The target is a bacterial polymerase beta nucleotidyltransferase domain-containing protein.

Target sequence: MDKDIQSYIFIKKLKSLSFVKAIWLFGSRARGDNDERSDIDIAIICPNITDQEWLEVMDIIENADTLLKIDCVRFESTKISSELYENILKEKKIIYVKNKP

Starting nanobody sequence: DVQLVESGGGLVQPGGSLRLSCAASGFTFSNYDMGWFRQAPGKEREFIGGIPAVVDVTYYAVSVKGRFTISRDNSKNTLYLQMNSLRPEDTAVYYCAAFLVRYYDDDPPLEYWGQGTLVTVSS

Co-folded model of the target and the binder:
């Protein structure tokens, strides 16, 4: 069975970043049509951050505790197509919201 | 029965303003991320922006950022789109959409769409 996405150390590291407001799962793992080898597709909700702060995210991803491909999307990025935005909204599961009790 | 009903469309001159409303019924509005989309004749549907249910942020496509403002009123089950500095290229049918907030595998994806309201920007 699939490993719980929330058990990954890289997810816990992303949650520790003060500027990360939410982490959304999308793609096959969010749709439920994945297998154990499927990519991990996540969107990071982090408005008004610098490129330096985004590099902290990418460093965590690059050193993640998995061999699976991680597709990590900066959700407010101006380079995300309308189609990708719509698909993320349709599929997403919330895995983290900052300051949620 | 679920309904999303857009209103406020019409003909407006370039540089003008228009306010769209999307009235929702038949579901718990506060459990849904809300978004605005548009489709111009002969083009694919375009994401305009969205306002999530549980995160205090609002997102905009680069083509409308700074000109359009999205808000929601959970007590009235209504989503709004304020459009300012309108341009002829903003001419489209505008749709609101609702996307269920999901946390676990038990929550299947669920989305609802309105019928759309036409906005025409022409001199």
């Amino acid at each position: 069975m699939d490993k719980d996405i929330q058990s990954y150390i890289f997810i816990k590291k992303l949650k520790s970043l003060s500027f990360v407001k939410a982490i959304w799962l999308f793609g096959s793992r969010a749709r439920g049509d994945n297998d154990e080898r499927s990519d991990i597709d996540i969107a990071i909700i982090c408005p008004n951050i610098t490129d330096q702060e985004w590099l902290e995210v990418m460093d965590i991803i690059e050193n993640a505790d998995t061999l699976l491909k991680i597709d990590c999307v900066r959700f407010e990025s101006t380079k995300i197509s309308s189609e990708l935005y719509e698909n993320i909204l349709k599929e997403k599961k919330i895995i983290y919201v900052k300051n949620k009790p | 029965d679920v309904q999303l009903v857009e209103s406020g469309g019409g003909l407006v001159q370039p540089g003008g303003s228009l306010r769209l409303s999307c009235a929702a019924s038949g579901f718990t509005f506060s459990n849904y991320d809300m978004g605005w989309f548009r489709q111009a004749p002969g083009k694919e549907r375009e994401f305009i922006g969205g306002i999530p249910a549980v995160v205090d942020v609002t997102y905009y496509a680069v083509s409308v950022k700074g000109r359009f403002t999205i808000s929601r009123d959970n007590s009235k089950n209504t989503l709004y789109l304020q459009m300012n500095s309108l341009r002829p290229e903003d001419t489209a049918v505008y749709y609101c959409a609702a996307f269920l907030v999901r946390y676990y595998d038990d929550d299947p994806p669920l989305e609802y769409w309105g019928q759309g309201t036409l906005v025409t920007v022409s001199s």

The structures and binding outcomes here are all computed predictions, with no experimental measurements behind them.

## Variant 1: Y103L

In the binder's CDR3 loop, Y103 rests against target I94 and K100 and hydrogen-bonds to the lysine. Y103L would impair recognition of the target. True?

Prediction: True, recognition would be impaired. Leucine only grazes target I94 and loses the K100 contacts, suggesting that it lacks the reach and broad surface of tyrosine. The starting design remains the parent sequence, on which the next edit is made.

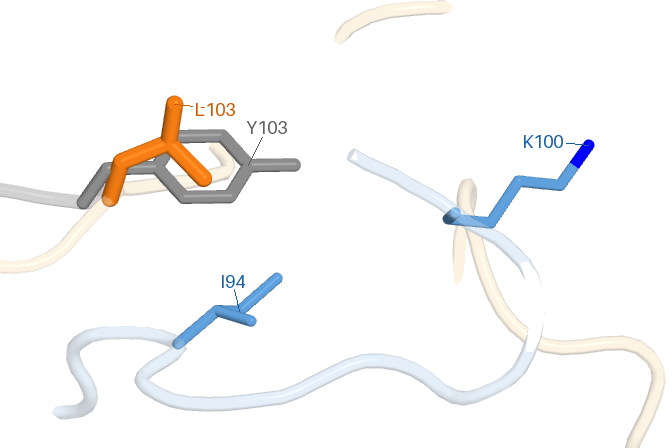
Y103L beside target I94 and K100, with the old side chain in gray, the new one in orange and target residues in blue. These views use one predicted model apiece and draw its polar contacts as dashes; the discussion ignores those that don't recur across predictions.

## Variant 2: Y59V

Binder Y59, in CDR2, lies against target F75 and E76. Does Y59V favour binding or disfavour it?

Prediction: It favours binding. Valine keeps both contacts and adds target Y85, while binder V55 trades target V97 for I45. A compact side chain may fit more closely, outweighing losses such as the salt bridge from binder E111 to target K90. Y59V enters the parent sequence.

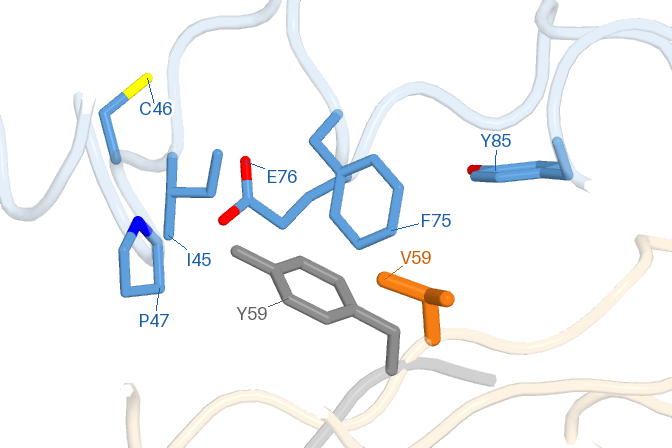
Y59V with nearby target residues, including F75, E76 and Y85.

## Variant 3: F99M

Binder F99, in CDR3, sits against L89 and K90 on a target helix. Following F99M, how does binding compare with that of the parent sequence?

Prediction: It is much worse. Methionine touches the same two residues, although binder W113 loses target E86. The contacts hardly explain so large a drop, but a rigid ring may cover the helix better than a flexible chain. F99 stays.

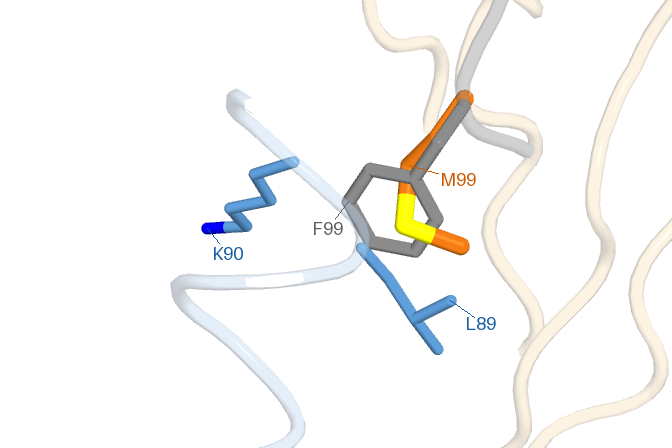
F99M beside target L89 and K90.

## Variant 4: R102W

Binder R102, in CDR3, hydrogen-bonds to the backbone of target A30 and E91. It also lies against target K93, despite their like charges, and pairs backbone to backbone with I94. Does binding get worse or better with R102W?

Prediction: Far worse. Tryptophan retains target K93 and I94 but loses the bonds to A30 and E91, and binder D105 loses its salt bridge with target K93. The bulky ring probably cannot replace arginine's far-reaching hydrogen-bond donors. The edit is dropped.

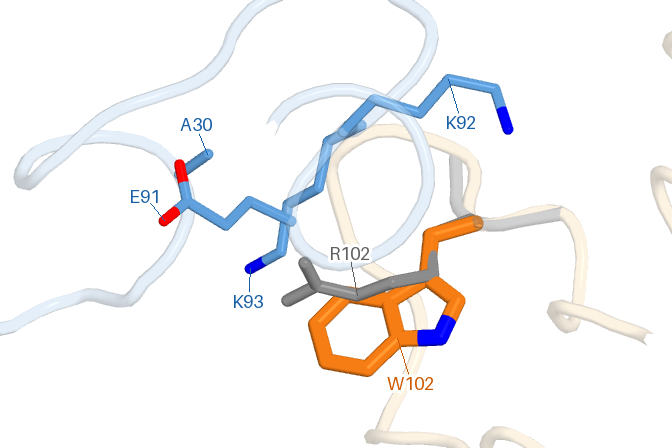
R102W among target A30, E91, K92 and K93.

## Variant 5: R102N

R102N puts a short, neutral amide where the binder's arginine reaches the backbone of target A30 and E91. Does it make the binder stickier?

Prediction: No, much less sticky. Asparagine hydrogen-bonds to target K93, but the bonds to A30 and E91 disappear, as does binder D105's salt bridge. Polarity alone seems insufficient without the length to reach those backbone groups. R102 stays.

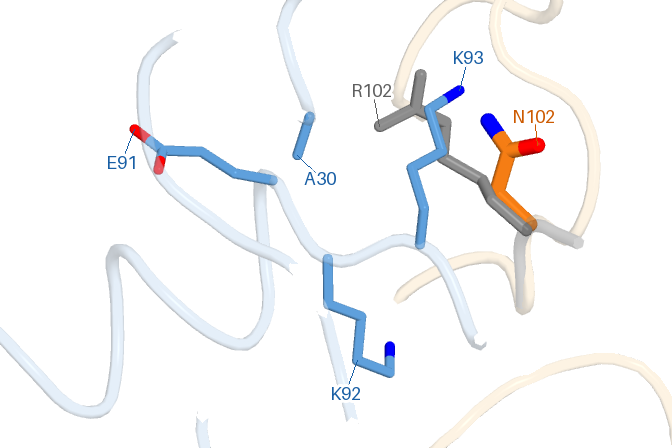
R102N with target A30, E91, K92 and K93.

## Variant 6: F99E

F99E replaces the binder's ring against target L89 and K90 with an acidic side chain. Which tag fits its binding: better, worse or tie?

Prediction: Worse, by a wide margin. Glutamate leaves target L89 and only brushes K90, forming no salt bridge despite the opposite charge. Binder R45 also loses its salt bridge to target E86. This site appears to need nonpolar coverage, and the parent sequence keeps F99.

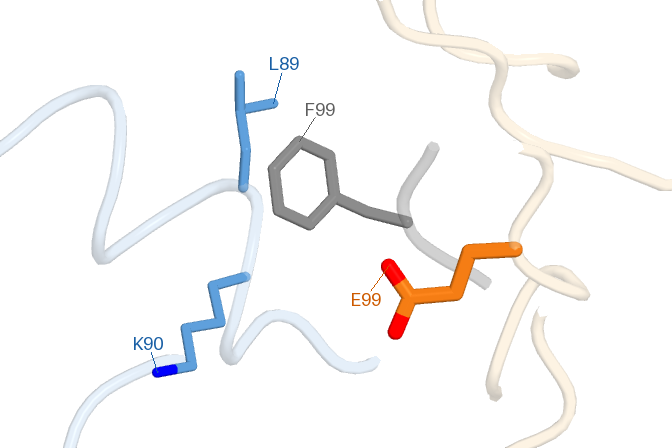
F99E next to target L89 and K90.

## Variant 7: V57N

Binder V57, in CDR2, nestles against target I45, P47 and E76. V57N would impair recognition of the target. True?

Prediction: True, recognition would be severely impaired. Asparagine exchanges those partners for target F75, and binder V59 loses target E76. A polar amide is probably a poor match for the nonpolar surface that valine covers. The edit is set aside.

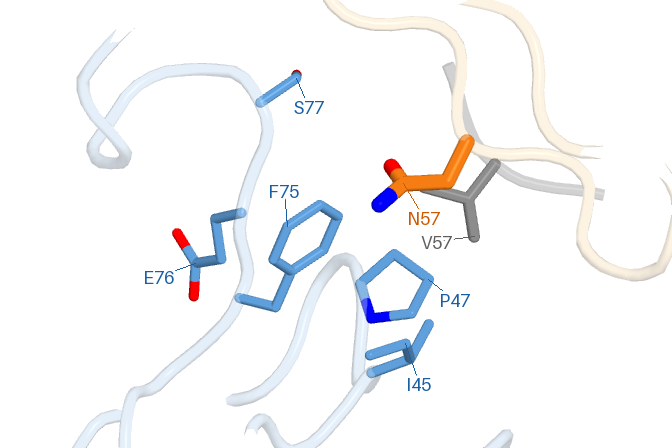
V57N among target I45, P47, F75, E76 and S77.

## Variant 8: Y104H

Binder Y104, in CDR3, makes only glancing contact with target K93. Does Y104H favour binding or disfavour it?

Prediction: It disfavours binding. Histidine touches target K93 just as lightly, and the small changes elsewhere offer no clear explanation. Tyrosine might help to shape its own loop, and it remains in the parent sequence.

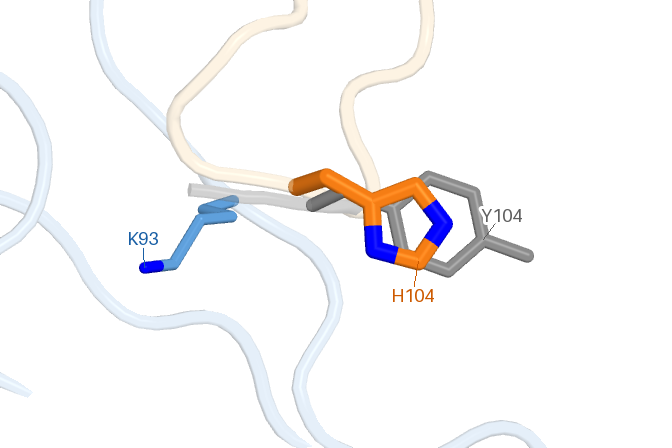
Y104H beside target K93.

## Variant 9: V54G

Binder V54, in CDR2, skims target I94, V97 and K100. Following V54G, how does the binder compare with the parent sequence?

Prediction: It binds much worse. Glycine loses the light touch on target I94, and binder V55 comes away from target I45. Removing the side chain may both uncover nonpolar surface and loosen the loop, since glycine allows more backbone conformations. V54 is retained.

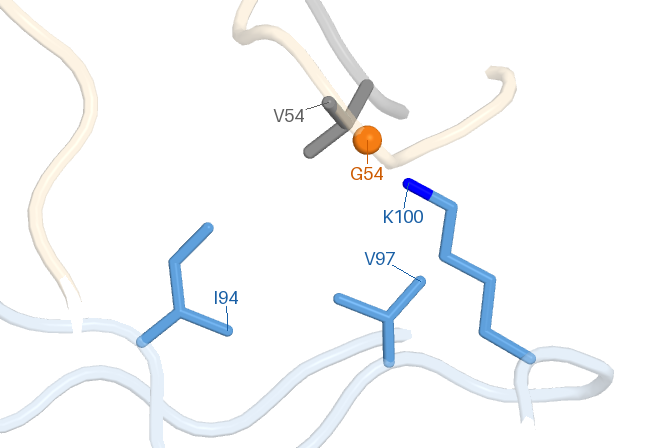
V54G with target I94, V97 and K100.

## Variant 10: P52E

Binder P52, in CDR2, rests on W24 in a target strand. Does binding get worse or better with P52E?

Prediction: Better. Glutamate keeps target W24, adds contact with L89 and forms a salt bridge with K92, along with a backbone hydrogen bond involving Y85. The binder shifts, bringing its F37 against target K90 and its F47 against target E86, while its R45 loses the salt bridge to that glutamate. The new charge pairing plausibly helps, though its effect cannot be separated from the shift. P52E joins Y59V in the parent sequence.

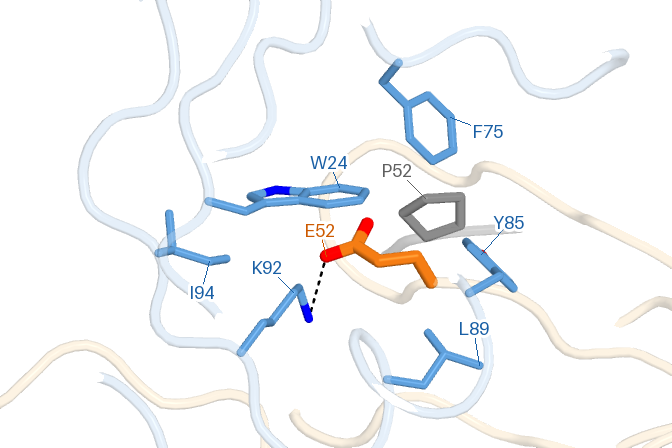
P52E with surrounding target residues, including W24, Y85, L89 and K92.

## Variant 11: R102Y

In the shifted complex, binder R102 still bonds to the backbone of target A30 and E91. Does R102Y make the binder stickier?

Prediction: No, far less sticky. Tyrosine preserves the contacts with target K93 and I94 but forfeits the bonds to A30 and E91. Tryptophan and asparagine share that loss, which points to these bonds as arginine's key contribution. R102 stays.

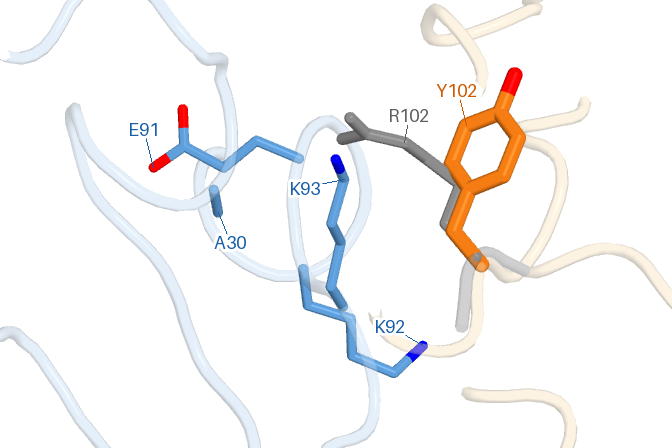
R102Y near target A30, E91, K92 and K93.

## Variant 12: V55T

Binder V55, in CDR2, now leans on target W24. Is binding with V55T best tagged better, worse or tie?

Prediction: Worse, and greatly so. Threonine loses target W24 and only grazes K21, A22 and V97. It resembles valine in shape, so the likely cost is a hydroxyl in place of a methyl beside the aromatic ring. The edit is not kept.

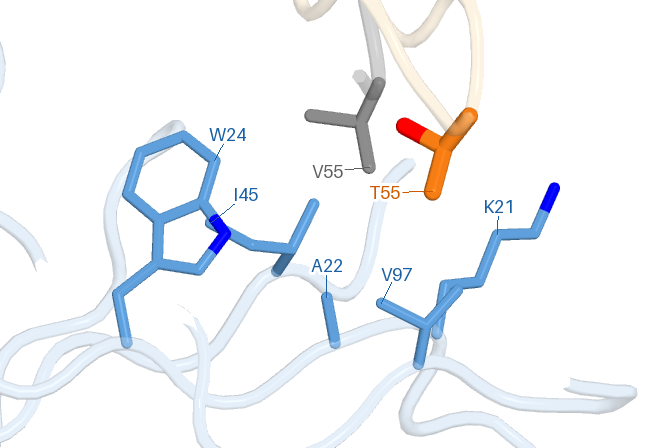
V55T among target K21, A22, W24, I45 and V97.

## Variant 13: Y103M

In the current parent sequence, binder Y103 lies against I94 on a target strand. Y103M would impair recognition of the target. True?

Prediction: True, recognition would suffer. Methionine also contacts target I94, so no lost partner explains the result. Taken with Y103L, it suggests that an aromatic ring suits this position better than an aliphatic chain. Y103 stays.

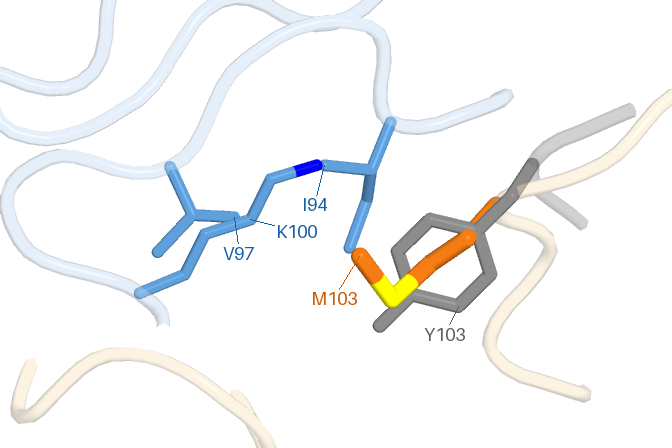
Y103M with target I94, V97 and K100.

## Variant 14: V57Y

Binder V57 now touches target F75 and shares a backbone hydrogen bond with target Y85. Does V57Y favour binding or disfavour it?

Prediction: It disfavours binding. Tyrosine keeps target F75 but loses the bond with Y85. The larger side chain may keep the loop from settling close enough to make that bond. V57 is retained.

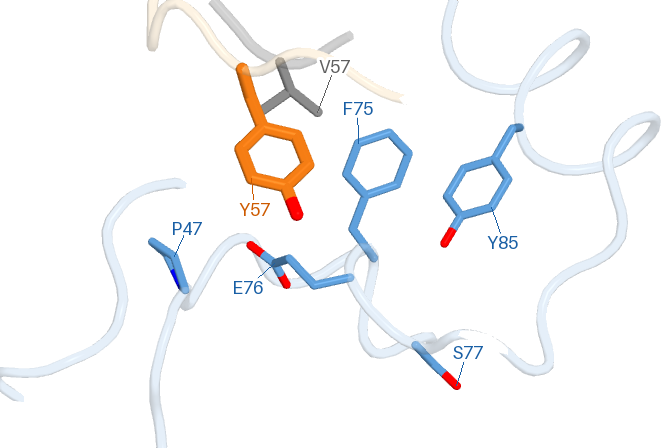
V57Y among target P47, F75, E76, S77 and Y85.

## Variant 15: D33I

Binder D33, in CDR1, contacts target L89 and forms a salt bridge with target K92. Following D33I, how does binding compare with that of the parent sequence?

Prediction: It is far worse. The binder cannot be placed reliably on the target, so no new contacts can be described. Isoleucine cannot form the salt bridge, which suggests that this charge pair helps anchor the complex. D33 stays.

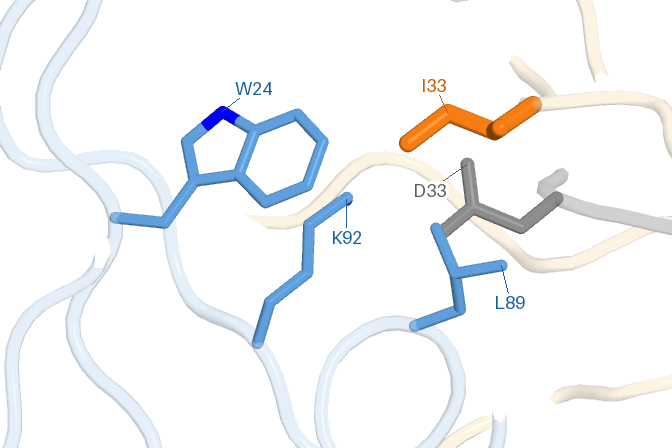
D33I with target W24, L89 and K92.

## Variant 16: V59Y

Binder V59 now sits among target S77, I80 and Y85. V59Y restores the starting residue. Does binding get worse or better?

Prediction: Worse. Tyrosine contacts target F75, Y85 and L89, while binder D33 and E52 both lose that leucine and E52 loses its bond with target Y85. The ring seems to crowd out its neighbours. Valine is favoured with or without P52E, and it is kept.

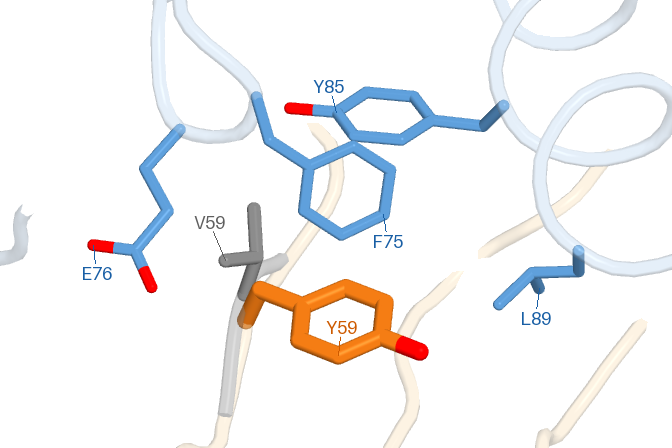
V59Y with target F75, E76, Y85 and L89, the old binder overlaid on the new pose.

## Variant 17: I51S

Binder I51, in CDR2, has only faint contact with target Y85 and L89. Does I51S make the binder stickier?

Prediction: No, less sticky. Serine has no consistent target contact, and binder E52 and V57 lose their backbone hydrogen bonds with target Y85, although binder R45 regains its salt bridge. Isoleucine probably supports the loop from within, positioning its neighbours. The edit is dropped.

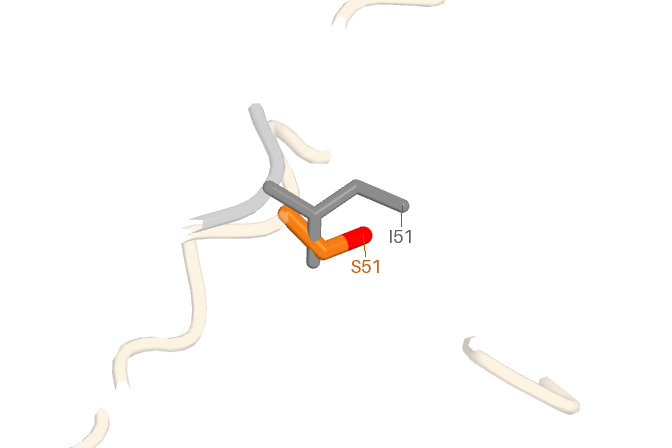
I51S with the old binder overlaid on the new pose and no target residue near enough to draw.

## Variant 18: F99K

Binder F99 still covers target L89 and K90, and F99K brings in a positive charge. Which tag fits its binding: better, worse or tie?

Prediction: Worse. Lysine keeps target K90 but leaves L89. In the binder's framework, F37 loses target E86 and K90, and binder F47 loses target L89. As with methionine and glutamate, the missing ring is the likely cost, perhaps compounded here by charge repulsion. F99 stays.

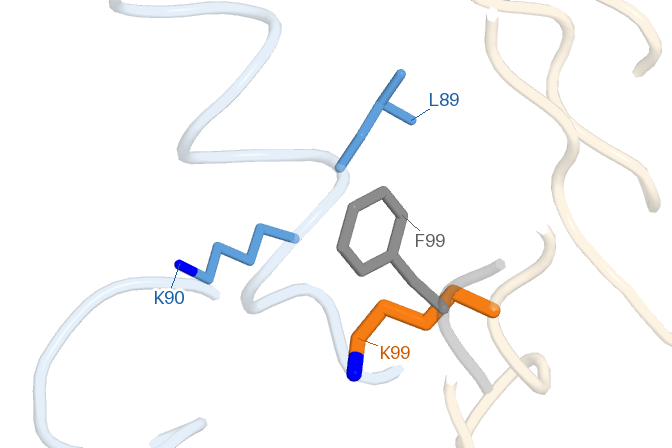
F99K beside target L89 and K90.

## The resulting design

The best design by predicted binding is P52E+Y59V, which improves on the start and has a confidently modelled interface.

Final sequence: DVQLVESGGGLVQPGGSLRLSCAASGFTFSNYDMGWFRQAPGKEREFIGGIEAVVDVTVYAVSVKGRFTISRDNSKNTLYLQMNSLRPEDTAVYYCAAFLVRYYDDDPPLEYWGQGTLVTVSS

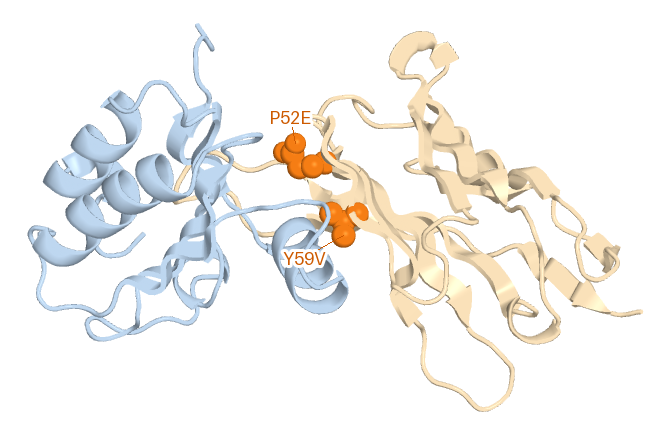
The whole final complex, with the target in pale blue, the binder in pale orange and the P52E+Y59V side chains as orange spheres.

## What this target wants from a binder

The predictions favour acidic residues at binder positions 33 and 52, both paired with target K92, and arginine at 102 to reach the backbone of target A30 and E91.

Around these polar anchors, they favour well-fitted nonpolar contact. Binder F99 and the framework residues F37 and F47 lay aromatic rings along the target helix bearing E86, L89 and K90, while binder Y103 covers target I94. In CDR2, compact valines suit binder position 54 against target I94 and V97, 55 against target W24, 57 against target F75, and 59 against target S77, I80 and Y85.

The predictions argue against tyrosine at binder positions 57 and 59, polar replacements at 55 and 57, glycine at 54, and giving up D33, R102 or the rings at 99 and 103. They also favour keeping binder I51 and Y104: a residue that scarcely meets the target is not necessarily free to change.